# Nanobody substitutions against a bacterial monooxygenase

The target is a bacterial antibiotic biosynthesis monooxygenase.

Target sequence: MILEVAHIKTHAERESEFEEAMRQAAPILMASAGYIGHDIHRCVENPSQYILFVRWQTLEDHMQGFRGSSAFTQWRAILNPHFAEPPQVLHYNQTHAFGQKA

Starting nanobody, numbered sequentially along its chain: QVQLQESGGGLVQPGGSLRLSCAASGFIGKPAASGWFRQAPGKEREFVAASIWIGGKTNYADSVKGRFTISTDNAKNTVYLQMNSLNSGDTAVYYCAADSGWGGNYNVEEDYDYWGQGTQVTVSS

Modelled complex:
């Protein structure tokens, strides 16, 4: 499992438009091979900033599979107009998991 | 703020060599891909070379293959383009480009997020 983390900045005072676009785009991402789950978080200190977390089975499922697909073209078309600057994307291996409750 | 700055351009004789550099700053990590493009007067900007971090792959336009080499120096956060056997067809403004991880296809302009201001290479006949 690999965690994709995308750092997103949106246009000021248009945050609800971005959040609606993310909701509309979600099925495109969810249909991708190797997709496990995703969630998005709005920064408290800077409300036009977000972090998107996407869990993938492998790095290649994201970087070659999804990003090389027509689905990615559709995903970008919905989301790109809302970005004030290009998102920066990194990938993480989980080292530890703490505090899970049933 | 992400910034890219090219250097190393200039005037060179046919058959000569130049090494272009592109210094990057402001990335949280490394670019997912780095590339070089060029634009001759009156022409559209065209792909020259790309270095793709994941998989360690490089790609070249056919017109430069075997003459140009893209490389990186992670310690200096710098991308290089070594240009050998230059000819008049290589005269152009050369642009460095970088993908922050939201791009897809590294041989087209649309998949690079950040661009330098360009450096002039002139091959005099």
């Amino acid at each position: 499992m690999i965690l994709e983390v995308a750092h997103i900045k949106t246009h000021a005072e248009r945050e609800s438009e971005f959040e609606e676009a993310m909701r509309q785009a979600a099925p495109i991402l969810m249909a991708s091979a190797g997709y496990i789950g995703h969630d998005i978080h709005r920064c408290v200190e800077n409300p036009s900033q977000y972090i998107l977390f996407v869990r993938w089975q492998t790095l290649e499922d994201h970087m070659q599979g999804f990003r090389g697909s027509s689905a990615f073209t559709q995903w970008r078309a919905i989301l790109n107009p809302h970005f004030a600057e290009p998102p920066q994307v990194l990938h993480y291996n989980q080292t530890h998991a703490f505090g899970q409750k049933a | 703020q992400v910034q890219l700055q090219e250097s190393g351009g200039g005037l060179v004789q046919p058959g000569g060599s130049l090494r272009l550099s592109c210094a990057a700053s402001g990335f949280i990590g490394k670019p997912a891909a780095s590339g070089w493009f060029r634009q001759a007067p009156g022409k559209e900007r065209e792909f020259v070379a790309a270095s793709i971090w994941i998989g360690g792959k490089t790609n070249y336009a056919d017109s430069v293959k075997g003459r140009f080499t893209i490389s990186t120096d992670n310690a200096k956060n710098t991308v290089y383009l070594q240009m050998n056997s230059l000819n008049s067809g290589d005269t152009a403004v050369y642009y460095c480009a970088a993908d922050s991880g939201w791009g897809g296809n590294y041989n087209v302009e649309e998949d690079y997020d950040y661009w330098g201001q360009g450096t002039q290479v002139t091959v005099s006949s």

All structures and binding effects here are computed predictions, not measurements.

## 1. Position 54, leucine

The bottom line on leucine in place of the binder's Ile54: predicted binding is about the same. In CDR2, isoleucine rests against target Leu59 and Met63. Leucine is similarly hydrophobic, but its placement is uncertain. The starting design remains the baseline, the best so far.

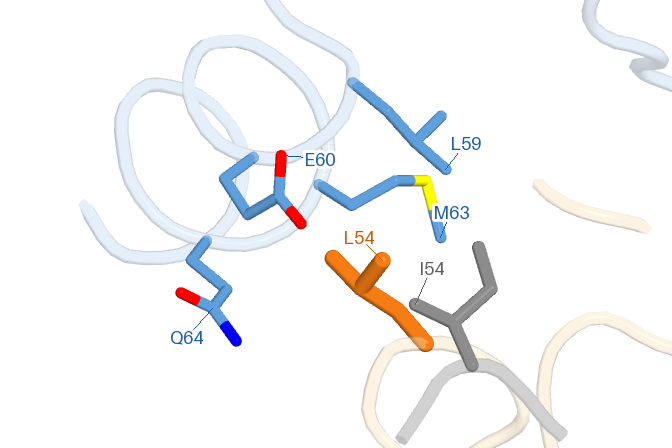
Leucine (orange) in place of Ile54 (gray), with target Leu59, Glu60, Met63 and Gln64 (blue). Each close-up shows one of several predicted models, with close polar atoms joined by dashes; some don't hold up in repeat predictions, and the text doesn't count them.

## 2. Position 114, arginine

Here is what arginine in place of Tyr114 does: it lowers predicted affinity. This CDR3 tyrosine lies against target Pro86. The variant has no reliable pose, but a flexible, charged side chain plausibly suits proline less than an aromatic ring does.

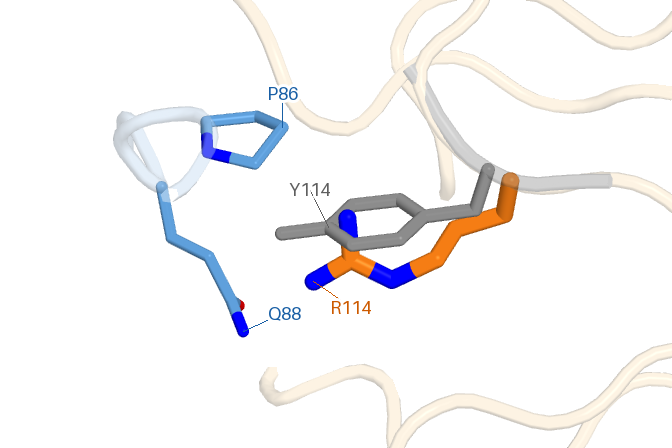
Arginine in place of Tyr114, with target Pro86 and Gln88.

## 3. Position 103, phenylalanine

Taken alone, phenylalanine in place of Gly103 is expected to loosen binding. In CDR3, this glycine's backbone hydrogen-bonds to target Arg67. A bulky ring may disturb that arrangement, though the variant's structure is too uncertain to tell.

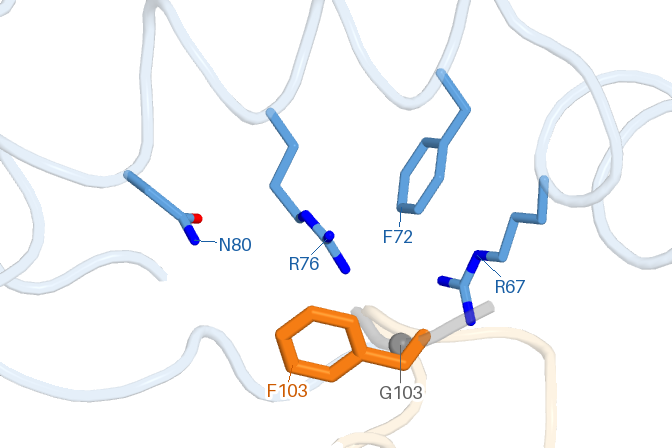
Phenylalanine in place of Gly103, with target Arg67, Phe72, Arg76 and Asn80.

## 4. Position 26, serine

With serine in place of Gly26, modelled binding is weaker than the baseline's. This CDR1 glycine only grazes target Gln88, and serine cannot be placed reliably, so the contacts do not explain the loss.

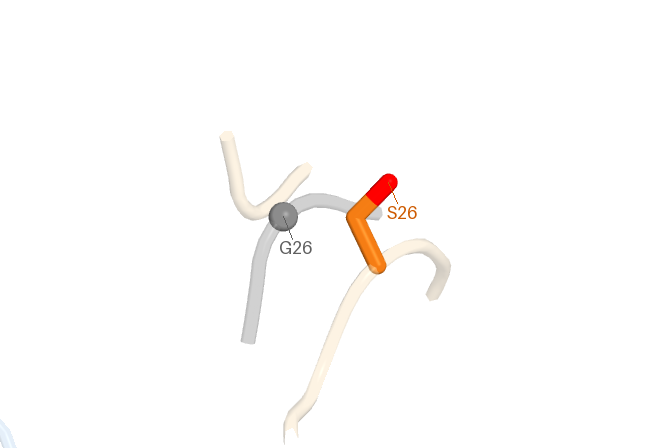
Serine in place of Gly26, with no target residue near enough to draw.

## 5. Position 113, glycine

In silico, glycine in place of Asp113 should leave affinity about level. The CDR3 aspartate sits against target Pro86, which glycine scarcely reaches. Binder Tyr106 also loses its hydrogen bond to target Arg67, suggesting that neither contact is essential.

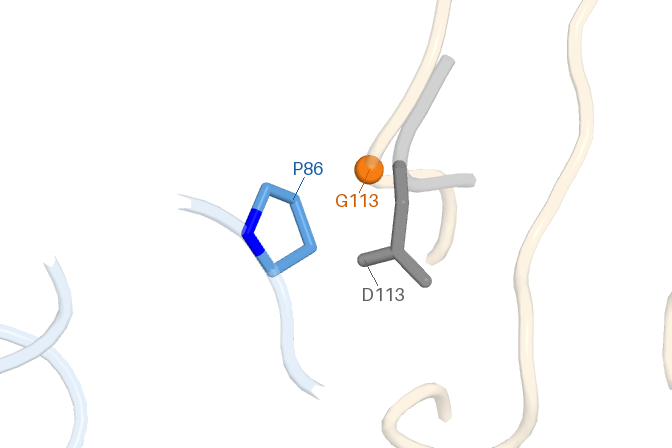
Glycine in place of Asp113, with target Pro86.

## 6. Position 113, tyrosine

The verdict on tyrosine in place of Asp113: predicted binding is essentially unaffected. Both side chains lean on target Pro86, so the larger ring finds no additional partner and brings no evident benefit.

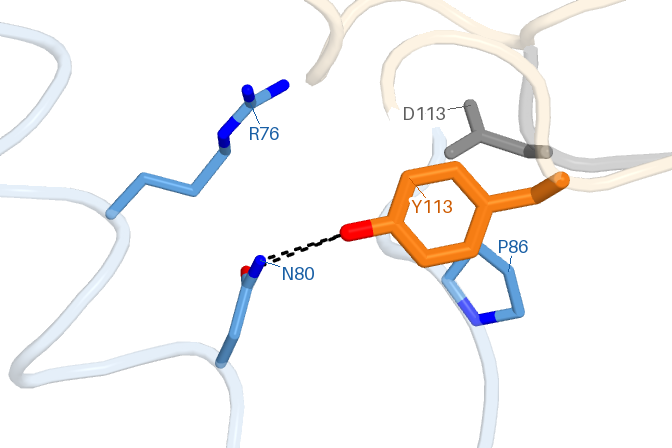
Tyrosine in place of Asp113, with target Arg76, Asn80 and Pro86.

## 7. Position 113, proline

Putting proline in place of Asp113 raises predicted affinity, and this variant becomes the baseline. Proline meets target Pro86 just as aspartate does, so contacts alone do not explain the gain. Glycine and tyrosine also remove the charge without helping, which points to something particular to proline, perhaps its ring holding the backbone in a shape suited to binding.

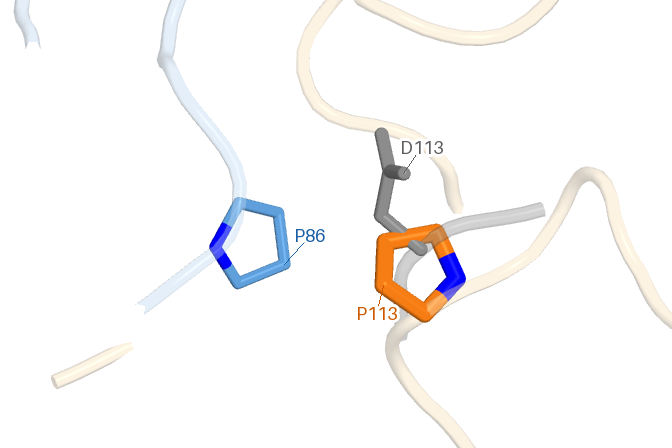
Proline in place of Asp113, with target Pro86.

## 8. Position 114, valine

The variant with valine in place of Tyr114 is expected to bind less tightly than the new baseline. Its contacts are uncertain, but valine may be too short to cover target Pro86 as tyrosine does. Since arginine also fares poorly, the broad ring probably matters.

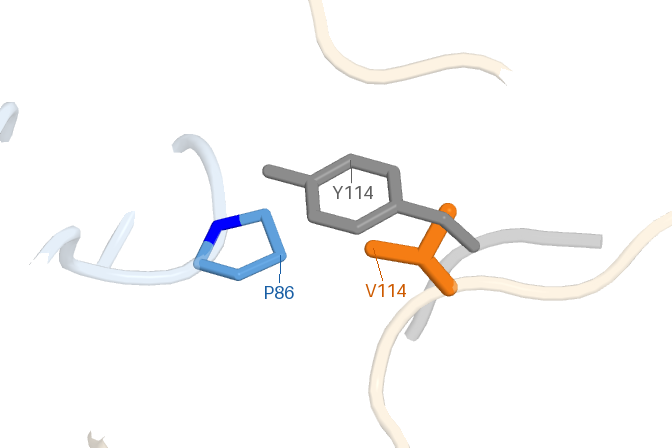
Valine in place of Tyr114, with target Pro86.

## 9. Position 100, tyrosine

With tyrosine in place of Ser100, computed binding is far weaker. This CDR3 serine hydrogen-bonds to the target's Pro87 backbone, nestles against its Gln88 and pairs backbone to backbone with its Val89. No dependable pose emerges for tyrosine, whose bulk probably prevents such a close approach to the target strand.

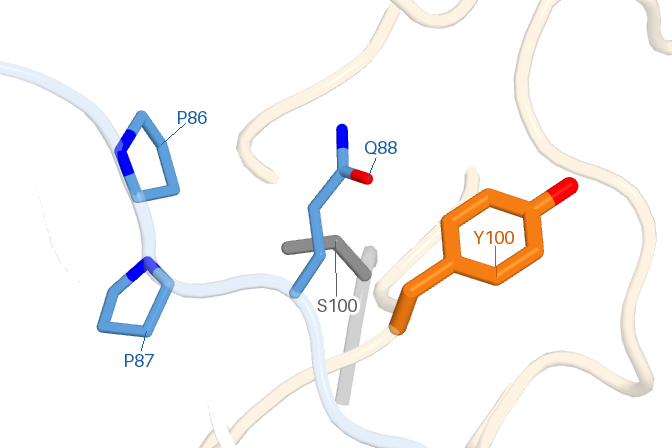
Tyrosine in place of Ser100, with target Pro86, Pro87 and Gln88.

## 10. Position 102, leucine

In silico, leucine in place of Trp102 should lower affinity sharply. In the baseline, this CDR3 tryptophan contacts target Ala6, Trp75, Arg76, Leu79, Phe83 and Pro87, and hydrogen-bonds to Asn80. Leucine's placement is unresolved, but it likely underfills this largely hydrophobic pocket, and its side chain cannot form hydrogen bonds.

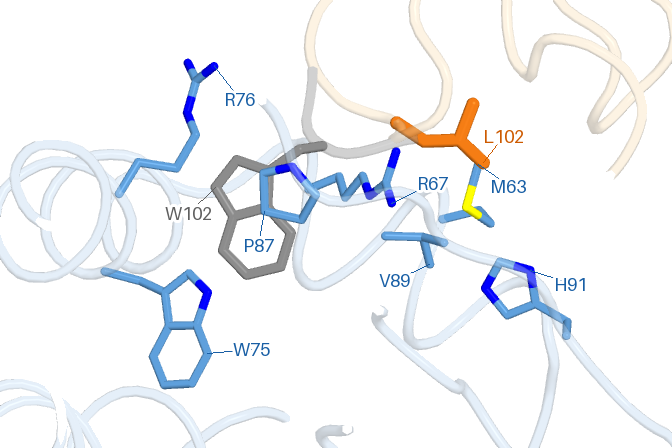
Leucine in place of Trp102, laid onto the earlier design's pose, with target Met63, Arg67, Trp75, Arg76, Pro87, Val89 and His91.

## 11. Position 100, aspartate

The bottom line on aspartate in place of Ser100: much poorer predicted binding, with no trustworthy pose. Serine's hydroxyl can donate a hydrogen bond to the backbone carbonyl of target Pro87, whereas charged aspartate cannot. Together with the tyrosine result, this suggests a need for a small donor.

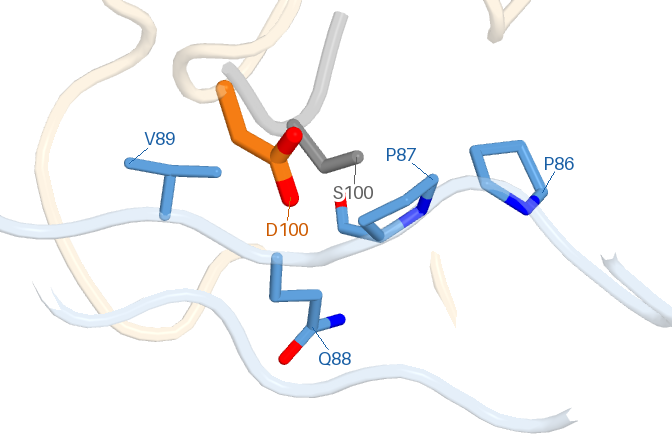
Aspartate in place of Ser100, with target Pro86, Pro87, Gln88 and Val89.

## 12. Position 102, glutamate

Here is what glutamate in place of Trp102 does: it greatly lowers predicted affinity. Its contacts are unknown, but burying a charge among tryptophan's hydrophobic partners is probably costly, even with target Arg76 nearby. Like leucine, it lacks the large aromatic surface.

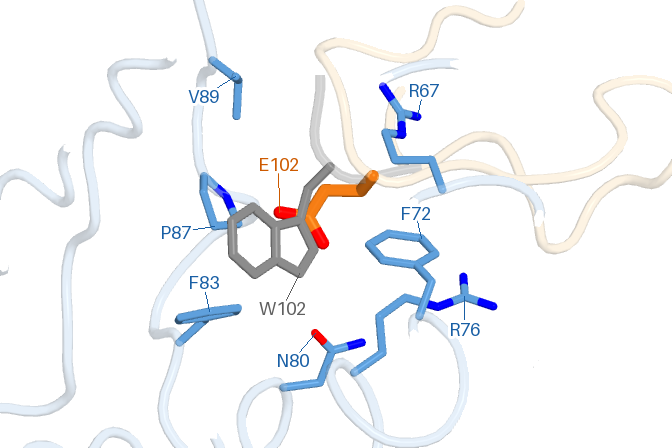
Glutamate in place of Trp102, with target Arg67, Phe72, Arg76, Asn80, Phe83, Pro87 and Val89.

## 13. Position 54, tryptophan

Taken alone, tryptophan in place of Ile54 is expected to leave binding about as tight as the baseline's. It keeps isoleucine's contacts with target Leu59 and Met63 and adds Glu60, while binder Tyr106 loses its hydrogen bond to target Arg67. This patch seems to accept hydrophobic side chains of different sizes.

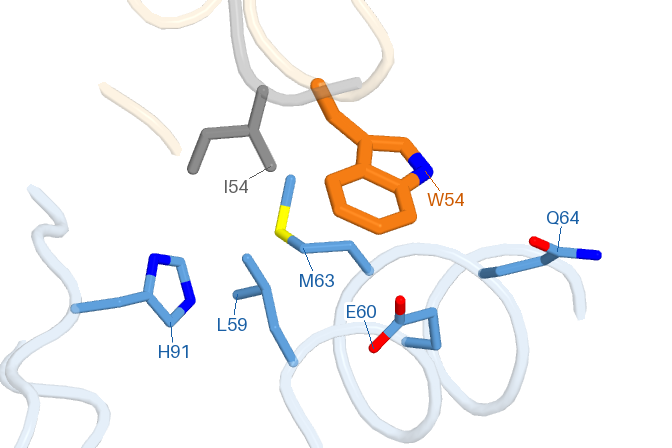
Tryptophan in place of Ile54, with target Leu59, Glu60, Met63, Gln64 and His91.

## 14. Position 111, alanine

With alanine in place of Asp111, modelled binding is about the same. The CDR3 aspartate forms a salt bridge with target Arg76, while alanine makes no lasting contact. The bridge may be worth little because pairing charges also costs them favorable interactions with water.

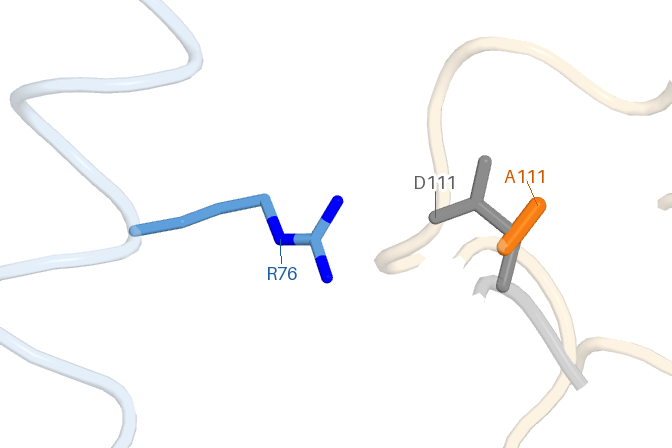
Alanine in place of Asp111, with target Arg76.

## 15. Position 26, isoleucine

In silico, isoleucine in place of Gly26 should lower affinity. In the current baseline, the glycine backbone hydrogen-bonds to target Gln88; the variant's pose is uncertain. With both serine and isoleucine unfavorable, CDR1 may need a backbone shape that glycine adopts most easily.

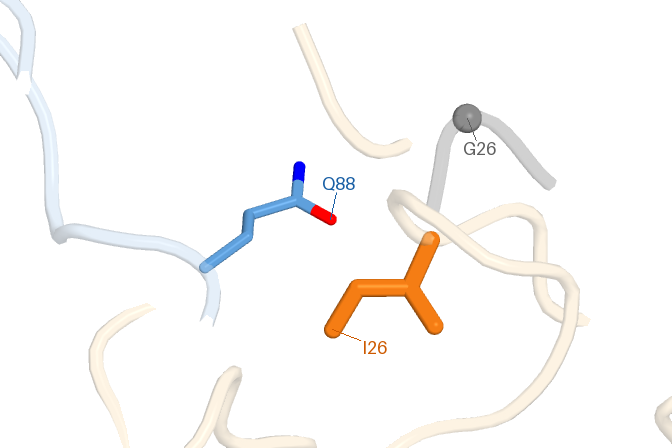
Isoleucine in place of Gly26, laid onto the earlier design's pose, with target Gln88.

## 16. Position 104, glutamine

The verdict on glutamine in place of Gly104: improved predicted binding, and a new baseline that also retains Pro113. The CDR3 glycine only brushes target Phe72 and Arg76. Glutamine lies against the target's Phe72 and hydrogen-bonds to its Thr73 and the backbones of its Arg67 and Ser69. An amide that both donates and accepts hydrogen bonds plausibly suits this polar spot.

Elsewhere, binder Trp102 gains a backbone hydrogen bond to target Arg76, while binder Tyr106 loses its bond to target Arg67.

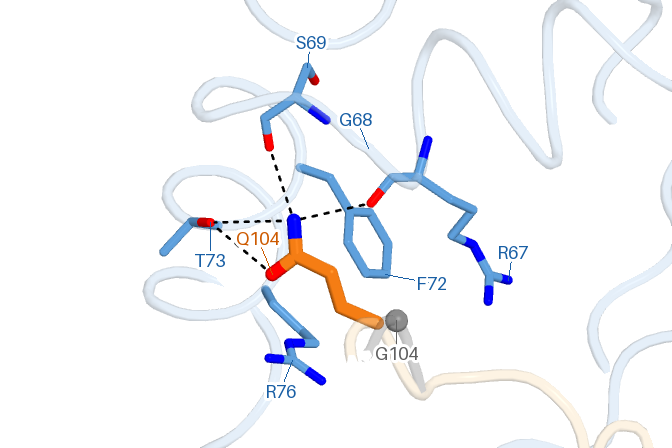
Glutamine in place of Gly104, with target Arg67, Gly68, Ser69, Phe72, Thr73 and Arg76.

## 17. Position 28, leucine

Putting leucine in place of Ile28 raises predicted affinity, and the substitution joins the baseline. This CDR1 residue keeps its packing against target His7 and Gln88 and its backbone hydrogen bond to Gln88, but no longer touches target Leu90. The contacts do not explain the gain; branching farther from the backbone may simply fit the loop better.

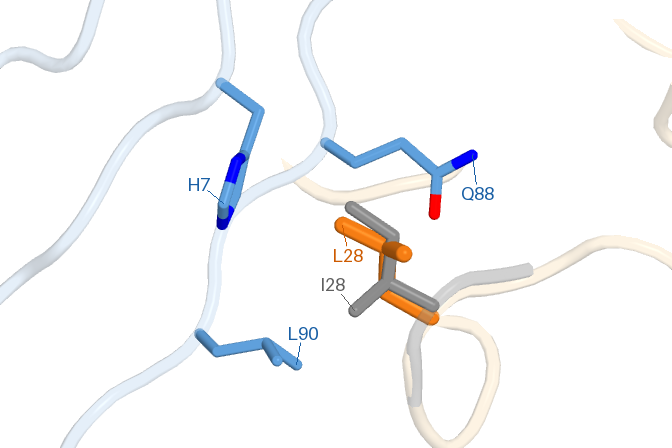
Leucine in place of Ile28, with target His7, Gln88 and Leu90.

## 18. Position 104, glycine

The variant with glycine in place of Gln104 is expected to bind far less tightly than the baseline. Glutamine's hydrogen bonds vanish, leaving only glancing contact with target Arg67, Phe72 and Arg76, and binder Trp102 loses its backbone bond to target Arg76. This reversal supports glutamine's importance, and Gln104 stays.

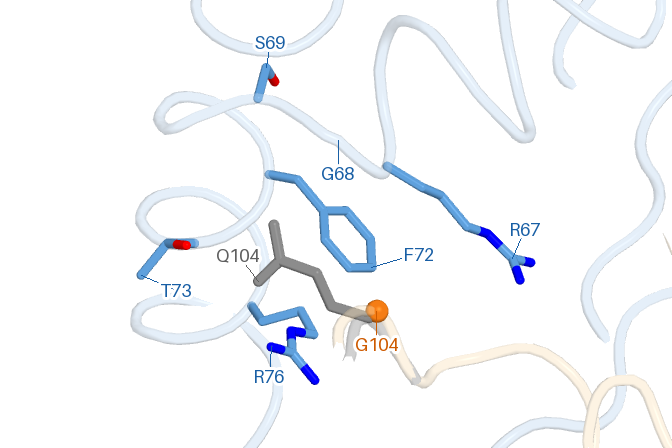
Glycine in place of Gln104, with target Arg67, Gly68, Ser69, Phe72, Thr73 and Arg76.

## What this target wants from a binder

The best design overall is variant 17, carrying Leu28, Gln104 and Pro113. It is predicted to bind far better than the starting nanobody, with moderate confidence in the modelled interface.

Final sequence: QVQLQESGGGLVQPGGSLRLSCAASGFLGKPAASGWFRQAPGKEREFVAASIWIGGKTNYADSVKGRFTISTDNAKNTVYLQMNSLNSGDTAVYYCAADSGWGQNYNVEEDYPYWGQGTQVTVSS

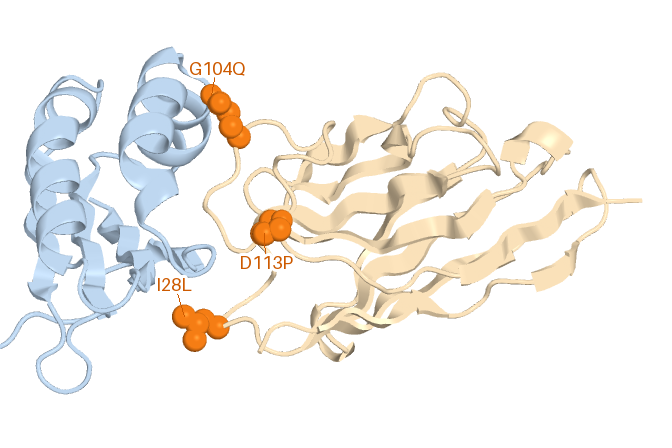
The final complex, with the target pale blue, the binder pale orange and side chains that differ from the start as orange spheres.

The predictions favor an interface carried by the binder's CDR3: a small hydrogen-bond donor at Ser100 against the target strand, a large aromatic at Trp102 in the hydrophobic pocket, and an amide at Gln104 reaching target Thr73 and the nearby backbone. Beside target Pro86, they favor rigid proline at binder position 113 and an aromatic ring at 114. In CDR1, they prefer leucine to isoleucine at 28.

Binder position 54 tolerates the hydrophobic alternatives tried, and the salt bridge from Asp111 appears dispensable. The predictions argue against adding side chains at binder Gly26 or Gly103 or removing the ring at 114, and most strongly against bulk or negative charge at 100 and a smaller or charged residue at 102.